Scientist: The target is a MIP18 family-like domain-containing protein from Candidatus Magasanikbacteria: MIARDTIIAEFKTIFDPEINLDIWTMGLIYEINIKNENEIHILMTYTTPMCPFGAQIKQQVAEKLTDLNFKKIDIEITFNPPWKPSDDLRIMLGI

The starting design is an 84-residue minibinder: MSRREQIRDIREMLEIHRRVFSEMREKFIEAVENGDYEDFFDFLGDGDPDFDDPSNAVIYYAGFSEQLRIIIRILLRRLKRLEN

Predicted structure:
């Protein structure tokens, strides 16, 4: 079974081009649900529903999980709750 | 990527987000005026079941407006650093 931390490490290599920061540090990943050795569900979000890079980011998530040998990959996008940068992230970005 | 190319990309992203913000505002105003939130919800996420309750429309508009302002602010800061 692939470890959760291995999956997180892959997400840290996927960058949002608007913020120029990886999607894990941004807090875009809400849940990582490993169902079994072949099946995974990801609950994630975008900075907004109208994010022009959403499809590209979702595709990169799927590609990383495929590289980890998951055969059934379910990536669910939600805005409940909407994304909000953490206080630490606001300090890091100077906002 | 060269500095000039980075500046061009950031300006394109700014234009996109400013247009998205303007269109969201327009659709929200129309929804309030007409009492019909279908076009506003379709703009937020076509067919997404999260966007189906008009009582939440003000909350979504306010929240996504703040997120768009944050993204634009970040892009402007990146641009300023590259141009100076």
């Amino acid at each position: 079974m692939i470890a959760r931390d291995t999956i997180i490490a892959e997400f840290k290599t996927i960058f949002d081009p608007e913020i120029n920061l990886d999607i894990w540090t941004m807090g875009l990943i809400y849940e990582i649900n490993i169902k079994n050795e072949n099946e995974i569900h990801i609950l994630m979000t975008y900075t907004t529903p109208m994010c022009p890079f959403g499809a590209q980011i979702k595709q990169q998530v799927a590609e990383k999980l495929t590289d980890l040998n998951f055969k059934k990959i379910d990536i669910e996008i939600t805005f409940n709750p909407p994304w909000k940068p953490s206080d630490d992230l606001r300090i890091m970005l100077g906002i | 990527m060269s500095r000039r190319e980075q500046i061009r990309d950031i300006r394109e992203m700014l234009e996109i987000h400013r247009r998205v913000f303007s269109e969201m505002r327009e659709k929200f105003i129309e929804a309030v005026e007409n009492g019909d939130y279908e076009d506003f919800f379709d703009f937020l996420g076509d067919g997404d079941p999260d966007f189906d309750d008009p009582s939440n429309a003000v909350i979504y508009y306010a929240g996504f407006s703040e997120q768009l302002r944050i993204i634009i602010r970040i892009l402007l800061r990146r641009l300023k650093r590259l141009e100076n």

Where do they meet?

Colleague: Mostly on the target's loops. The binder's first helix lies against target Glu18, Met50, Pro52 and Phe53. Its third helix also reaches Glu18 and covers a largely nonpolar surface including target Ile19, Pro85, Leu93 and Ile95. All structures and binding outcomes here are a model's predictions, not measurements.

Scientist: Take histidine 17 to glutamate, in the first helix. The histidine hydrogen-bonds to target Glu18 and touches Pro52. Does the mutation tighten or loosen the modelled complex?

Colleague: It tightens it greatly, and this variant becomes the reference, the design we build on and compare against. Binder Glu17 rests against target Glu18, without the hydrogen bond or the Pro52 contact, while binder Arg78 gains target Asn20. Neighboring negative charges usually repel, so the contacts don't explain the gain.

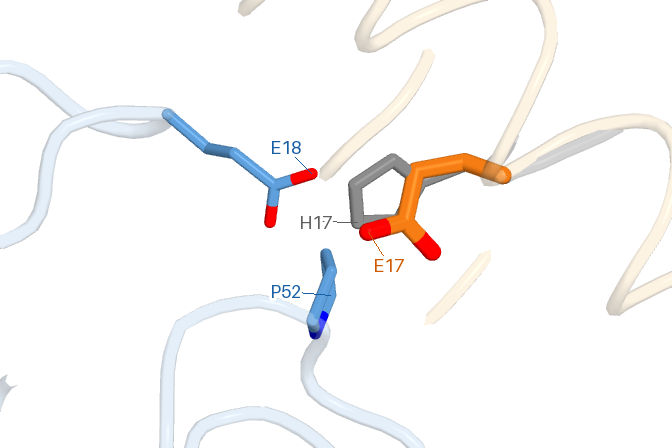
Histidine 17 to glutamate, with the old side chain gray, the new one orange, and target Glu18 and Pro52 blue. These views use one predicted model apiece and draw its polar contacts as dashes; the text follows the consensus of the predictions, so the two can differ.

Scientist: In the third helix, Ile71 touches target Glu18 and Thr47. True or false: mutating isoleucine 71 to leucine leaves predicted binding about equal?

Colleague: False; predicted binding is worse, so isoleucine stays. Leucine keeps target Glu18 but trades Thr47 for Ile19. The two side chains are the same size, which suggests that shape matters here.

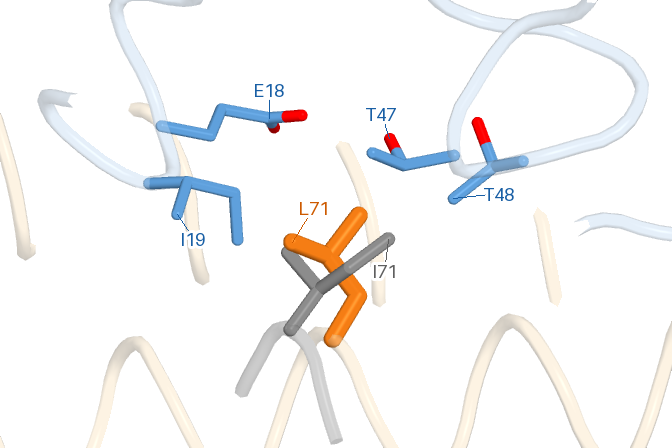
Isoleucine 71 to leucine, beside target Glu18, Ile19 and Thr47.

Scientist: A turn along, Ile74 sits against target Ile19 and Ile95. With isoleucine 74 to valine, would the complex be more or less stable?

Colleague: More stable in the model, and valine joins the reference. It keeps both contacts and adds target Leu93. Being one carbon smaller may let it settle more comfortably into this nonpolar patch.

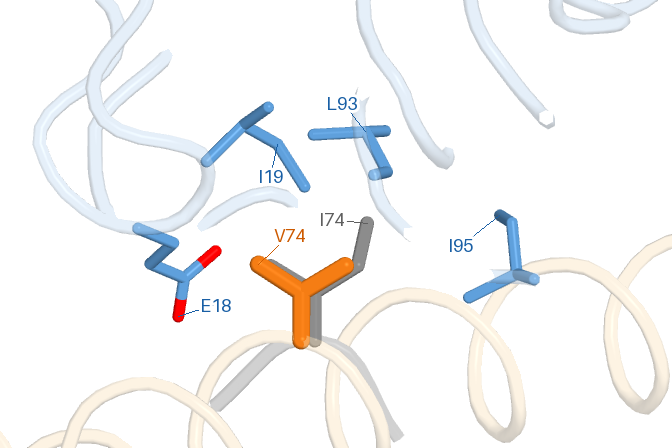
Isoleucine 74 to valine, among target Ile19, Leu93 and Ile95.

Scientist: On the same helix, Ile70 meets target Trp83, Pro85 and Ile95. What is the net effect of isoleucine 70 to tyrosine?

Colleague: Essentially none on predicted binding, so the reference stands. The ring also reaches target Arg90 and Leu93, but binder Val74 loses Leu93, and binder Arg73 comes near the similarly charged Arg90. These changes may cancel.

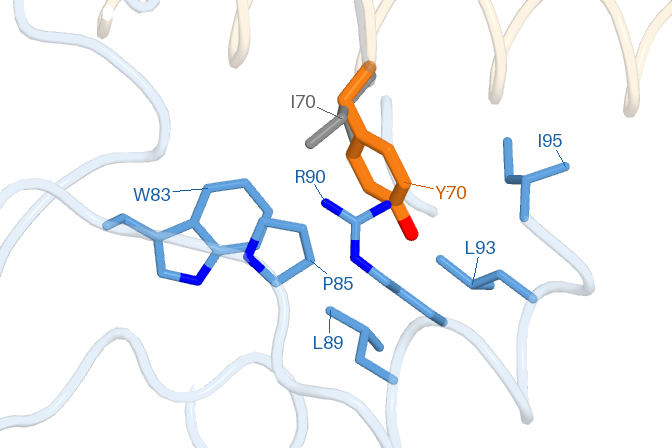
Isoleucine 70 to tyrosine, with target Trp83, Pro85, Arg90, Leu93 and Ile95.

Scientist: Leu75, also in the third helix, leans on target Glu18. Does leucine 75 to tyrosine tighten or loosen the complex?

Colleague: It loosens the predicted complex severely, and leucine stays. The model cannot place this variant reliably, so there are no new contacts to interpret. Perhaps the ring is too bulky for the space.

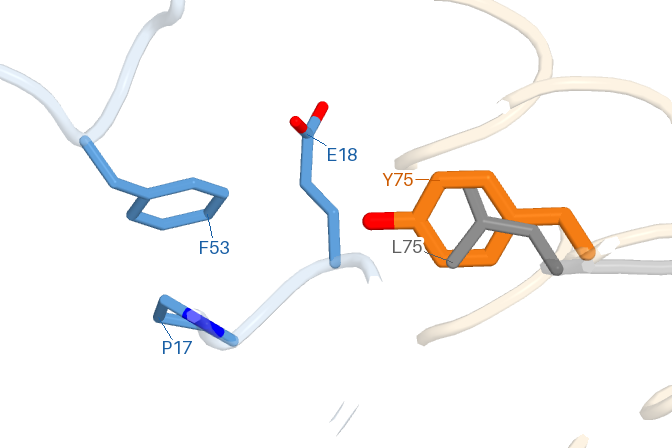
Leucine 75 to tyrosine, near target Pro17, Glu18 and Phe53.

Scientist: Binder Glu17 still sits beside target Glu18. Suppose I claim that the glutamate 17 to lysine variant binds about as well as the reference. True or false?

Colleague: False; it is predicted to bind far worse and is dropped. Lysine forms a salt bridge with target Glu18, and binder Ile71 gains target Ile19. However, binder Met13, Ile16 and Arg78 lose target Pro17, Pro52 and Asn20, respectively. The charge pair may come at the expense of the surrounding fit.

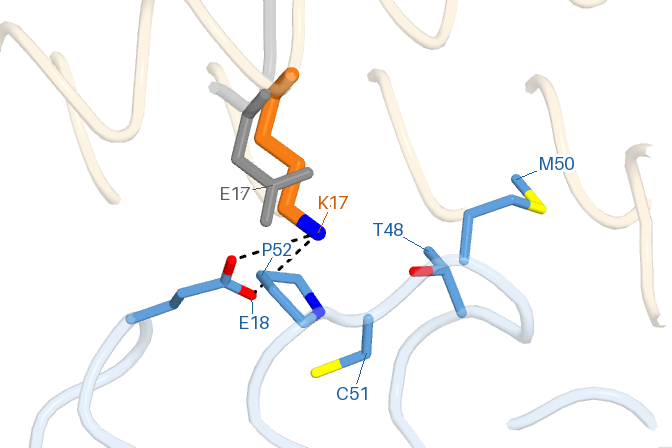
Glutamate 17 to lysine, with target Glu18, Met50 and Pro52.

Scientist: At that same spot against target Glu18, would glutamate 17 to tryptophan make the complex more or less stable?

Colleague: Much less stable, by prediction, so glutamate remains. Tryptophan hydrogen-bonds to target Glu18 and touches Met50, Cys51 and Pro52, while binder Ile16 loses Pro52. Histidine, lysine and tryptophan all bond with Glu18, yet all trail glutamate, so that bond seems a poor guide.

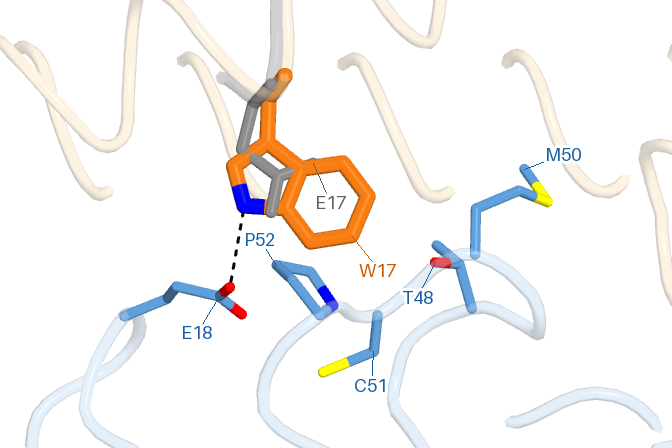
Glutamate 17 to tryptophan, with target Glu18, Met50, Cys51 and Pro52.

Scientist: In the third helix, Gln67 hydrogen-bonds to the backbone of target Trp83, and binder Ile70 touches target Trp83, Pro85 and Ile95. What is the net effect of glutamine 67 to asparagine together with isoleucine 70 to phenylalanine?

Colleague: A large gain in predicted binding, and both enter the reference. The shorter asparagine bonds to the backbones of target Thr47 and Trp83. Phenylalanine keeps isoleucine's partners and adds target Ile19, Leu89, Arg90 and Leu93. Binder Asp50 and Tyr60 also gain contacts, while Ile16 and Val74 lose some. Backbone anchoring and broader nonpolar coverage could both help, but neither mutation can be credited alone.

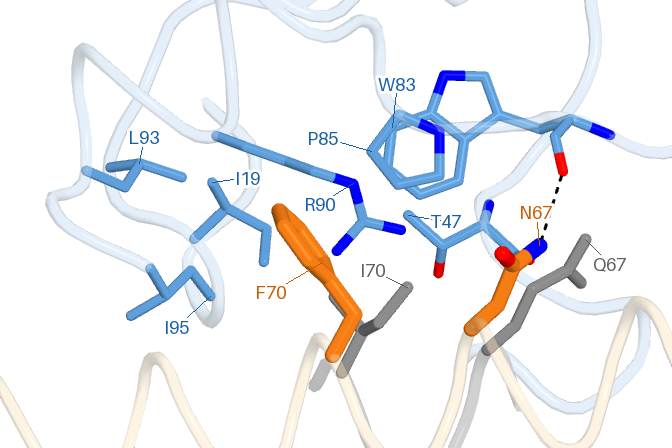
Glutamine 67 to asparagine and isoleucine 70 to phenylalanine, with target Ile19, Thr47, Trp83 and Leu93.

Scientist: Leu44, in the second helix, touches target Met50, and binder Ile71 now touches only target Glu18. Do leucine 44 to valine and isoleucine 71 to valine together tighten or loosen the complex?

Colleague: They loosen it in the model, and neither is kept. Both valines retain those partners and Val71 adds target Thr47, but binder Asp50 loses its bond to target Phe79. Smaller side chains may fill the interface less well, though either mutation could be responsible.

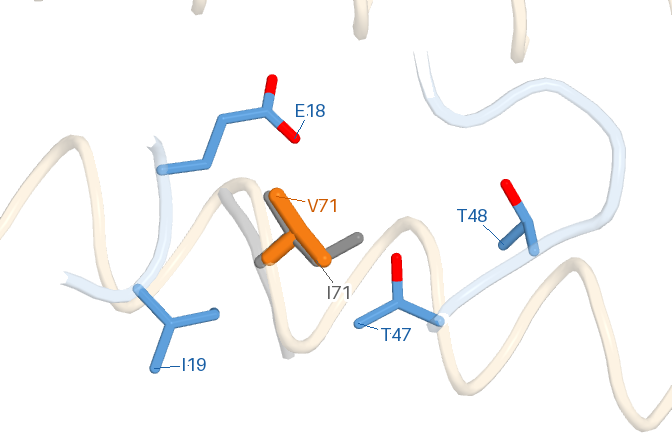
Isoleucine 71 to valine, beside target Glu18 and Thr47.

Scientist: Near the third helix's end, Arg81 just grazes target Leu93. True or false: arginine 81 to glutamine leaves binding about equal?

Colleague: True, as predicted, and the reference is unchanged. Glutamine makes no lasting target contact, so this position probably contributes little.

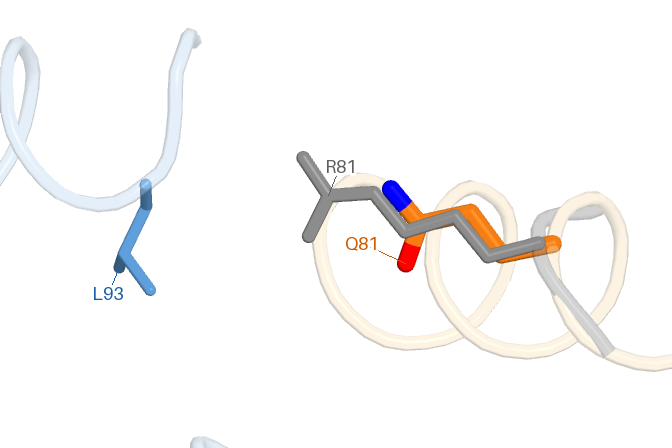
Arginine 81 to glutamine, near target Leu93.

Scientist: In the first helix, Ile16 now only brushes target Pro52. Would isoleucine 16 to phenylalanine make the complex more or less stable?

Colleague: About equally stable in the model, so isoleucine stays. The ring does lie against Pro52, a common pairing for aromatics and proline, but that apparently adds little.

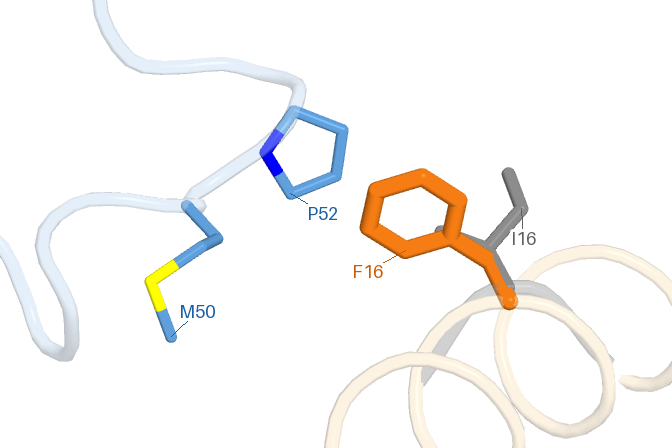
Isoleucine 16 to phenylalanine, near target Met50 and Pro52.

Scientist: Further along that helix, Glu26 has no consistent contact with the target. What is the net effect of glutamate 26 to arginine?

Colleague: No net effect is predicted, and it isn't kept. Arginine finds no steady partner either, although binder Leu44 picks up target Pro49. The charge is probably too distant to matter.

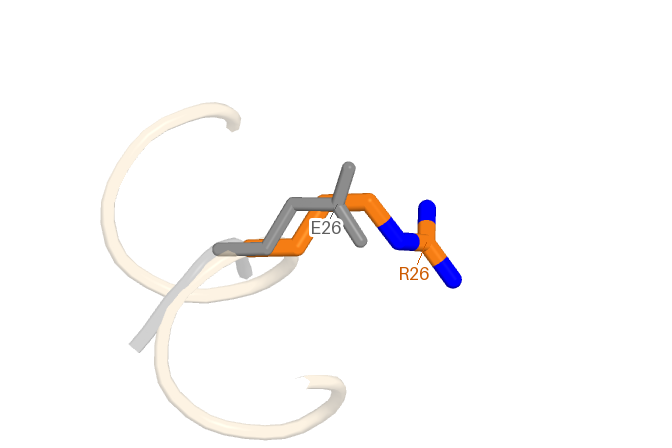
Glutamate 26 to arginine, with no target residue close enough to draw.

Scientist: Val20, in the first helix, touches target Met50, while binder Phe70 covers the patch around target Trp83 and Leu93. Do valine 20 to glutamine and phenylalanine 70 to tyrosine tighten or loosen the complex?

Colleague: Neither; the modelled complex holds about as well, and the reference stands. Glutamine keeps target Met50, and tyrosine keeps all the ring's partners except Leu89. Either ring seems acceptable, though the two mutations could mask each other.

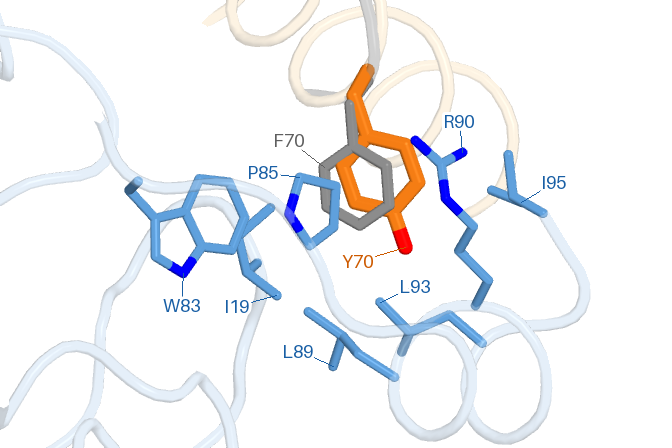
Phenylalanine 70 to tyrosine, among target Trp83, Pro85, Leu89 and Leu93.

Scientist: Arg77, in the third helix, touches target Gly94 and Ile95 and bonds to the Gly94 backbone. I claim arginine 77 to histidine leaves binding about equal. True or false?

Colleague: True in the predictions, so arginine stays. Histidine keeps target Ile95 and bonds to the Leu93 backbone instead. One backbone bond plausibly substitutes for the other.

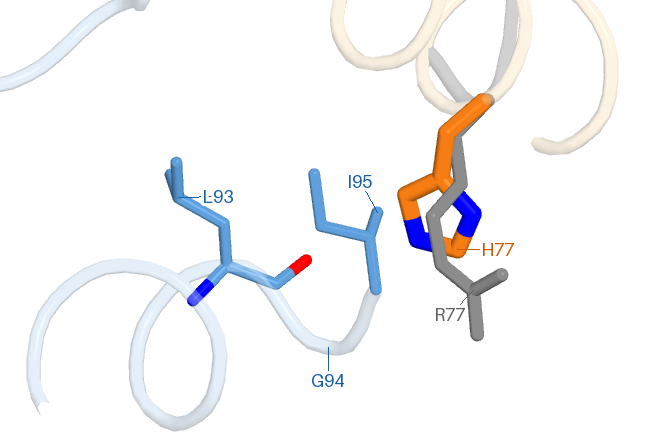
Arginine 77 to histidine, beside target Leu93, Gly94 and Ile95.

Scientist: Binder Ile71 rests on target Glu18. Arg78, on the same helix, bonds to the backbones of target Pro17 and Glu18 and touches Asn20. With isoleucine 71 to glutamine and arginine 78 to histidine, is the complex more or less stable?

Colleague: Less stable, as computed, and both are dropped. Glutamine hydrogen-bonds to target Glu18 and Thr47. Histidine bonds to the backbones of target Glu18 and Ile19 but loses Pro17 and Asn20. Burying a polar amide or giving up arginine's reach and charge might be costly; this pair cannot tell us which.

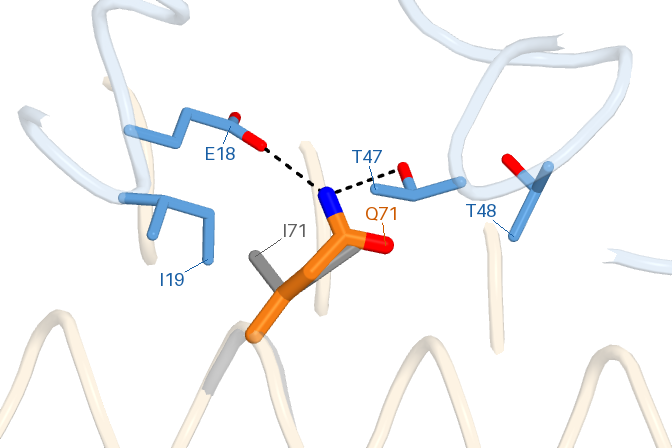
Isoleucine 71 to glutamine, beside target Glu18 and Thr47.

Scientist: Back to binder Glu17, against the like-charged target Glu18. What is the net effect of glutamate 17 to isoleucine?

Colleague: A net loss in predicted binding, so glutamate stays. Isoleucine hardly reaches Glu18. Removing the apparent repulsion doesn't help, and the preference for glutamate remains unexplained.

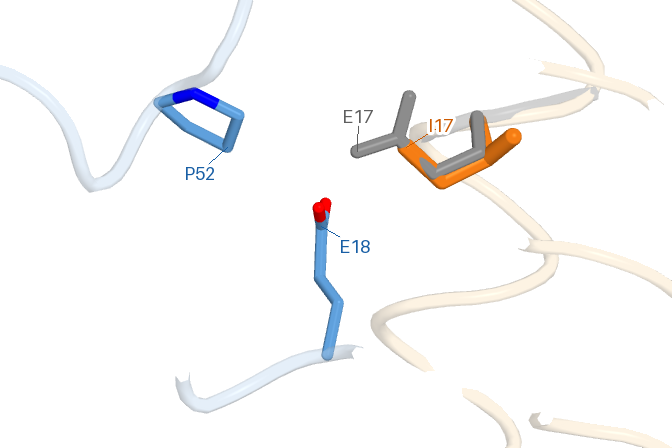
Glutamate 17 to isoleucine, near target Glu18 and Pro52.

Scientist: Binder Val20 lies against target Met50. Does valine 20 to alanine tighten or loosen the complex?

Colleague: Neither, in the model, and valine stays. Alanine scarcely meets Met50, and binder Leu44 shifts from it to target Pro49. Binder Leu68 picks up Met50, which may compensate.

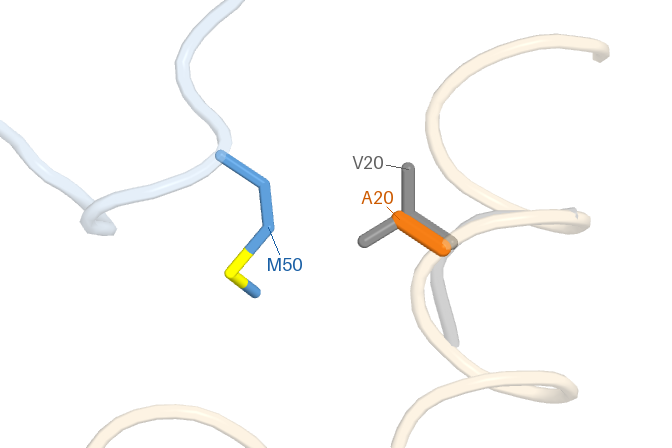
Valine 20 to alanine, beside target Met50.

Scientist: In a binder loop, Asp50 bonds to the backbone of target Phe79. True or false: the aspartate 50 to glutamate variant and the reference bind about equally?

Colleague: True, by prediction, so aspartate stays. The longer side chain keeps that bond and adds hydrogen bonds to target Thr78 and Asn80. These may merely replace bonds to water.

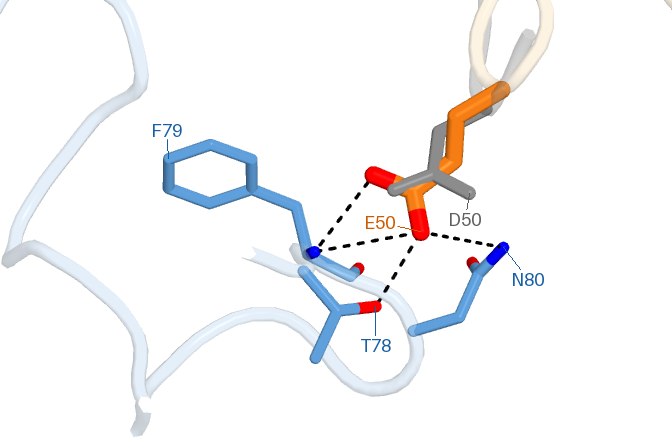
Aspartate 50 to glutamate, with target Thr78, Phe79 and Asn80.

Scientist: Which design comes out best overall?

Colleague: The one carrying histidine 17 to glutamate, glutamine 67 to asparagine, isoleucine 70 to phenylalanine and isoleucine 74 to valine. Its interface is modelled with confidence, and it is predicted to bind far better than the start: MSRREQIRDIREMLEIERRVFSEMREKFIEAVENGDYEDFFDFLGDGDPDFDDPSNAVIYYAGFSENLRFIIRVLLRRLKRLEN

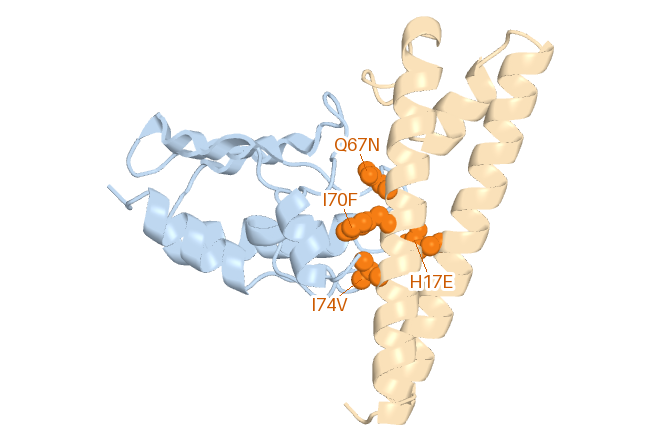
The whole final complex, with the target pale blue, the binder pale orange and the side chains that differ from the start as orange spheres.

Scientist: So what does this target want from a binder?

Colleague: The predictions favor an interface carried by the binder's third helix, combining nonpolar packing with hydrogen bonds to the target's backbone. That means asparagine at 67 paired with an aromatic ring at 70, a compact valine at 74, and Ile71, Leu75 and Arg78 retained around target Glu18. On the first helix, they favor glutamate at 17 over every alternative tried, despite its charge. Binder positions 16, 20, 26, 50, 77 and 81 tolerate the substitutions tried.

They argue against tyrosine at 75, leucine at 71 and the paired mutations that put valine or glutamine there. They also caution against choosing a side chain just for an added salt bridge or hydrogen bond, since those often bring no predicted gain here.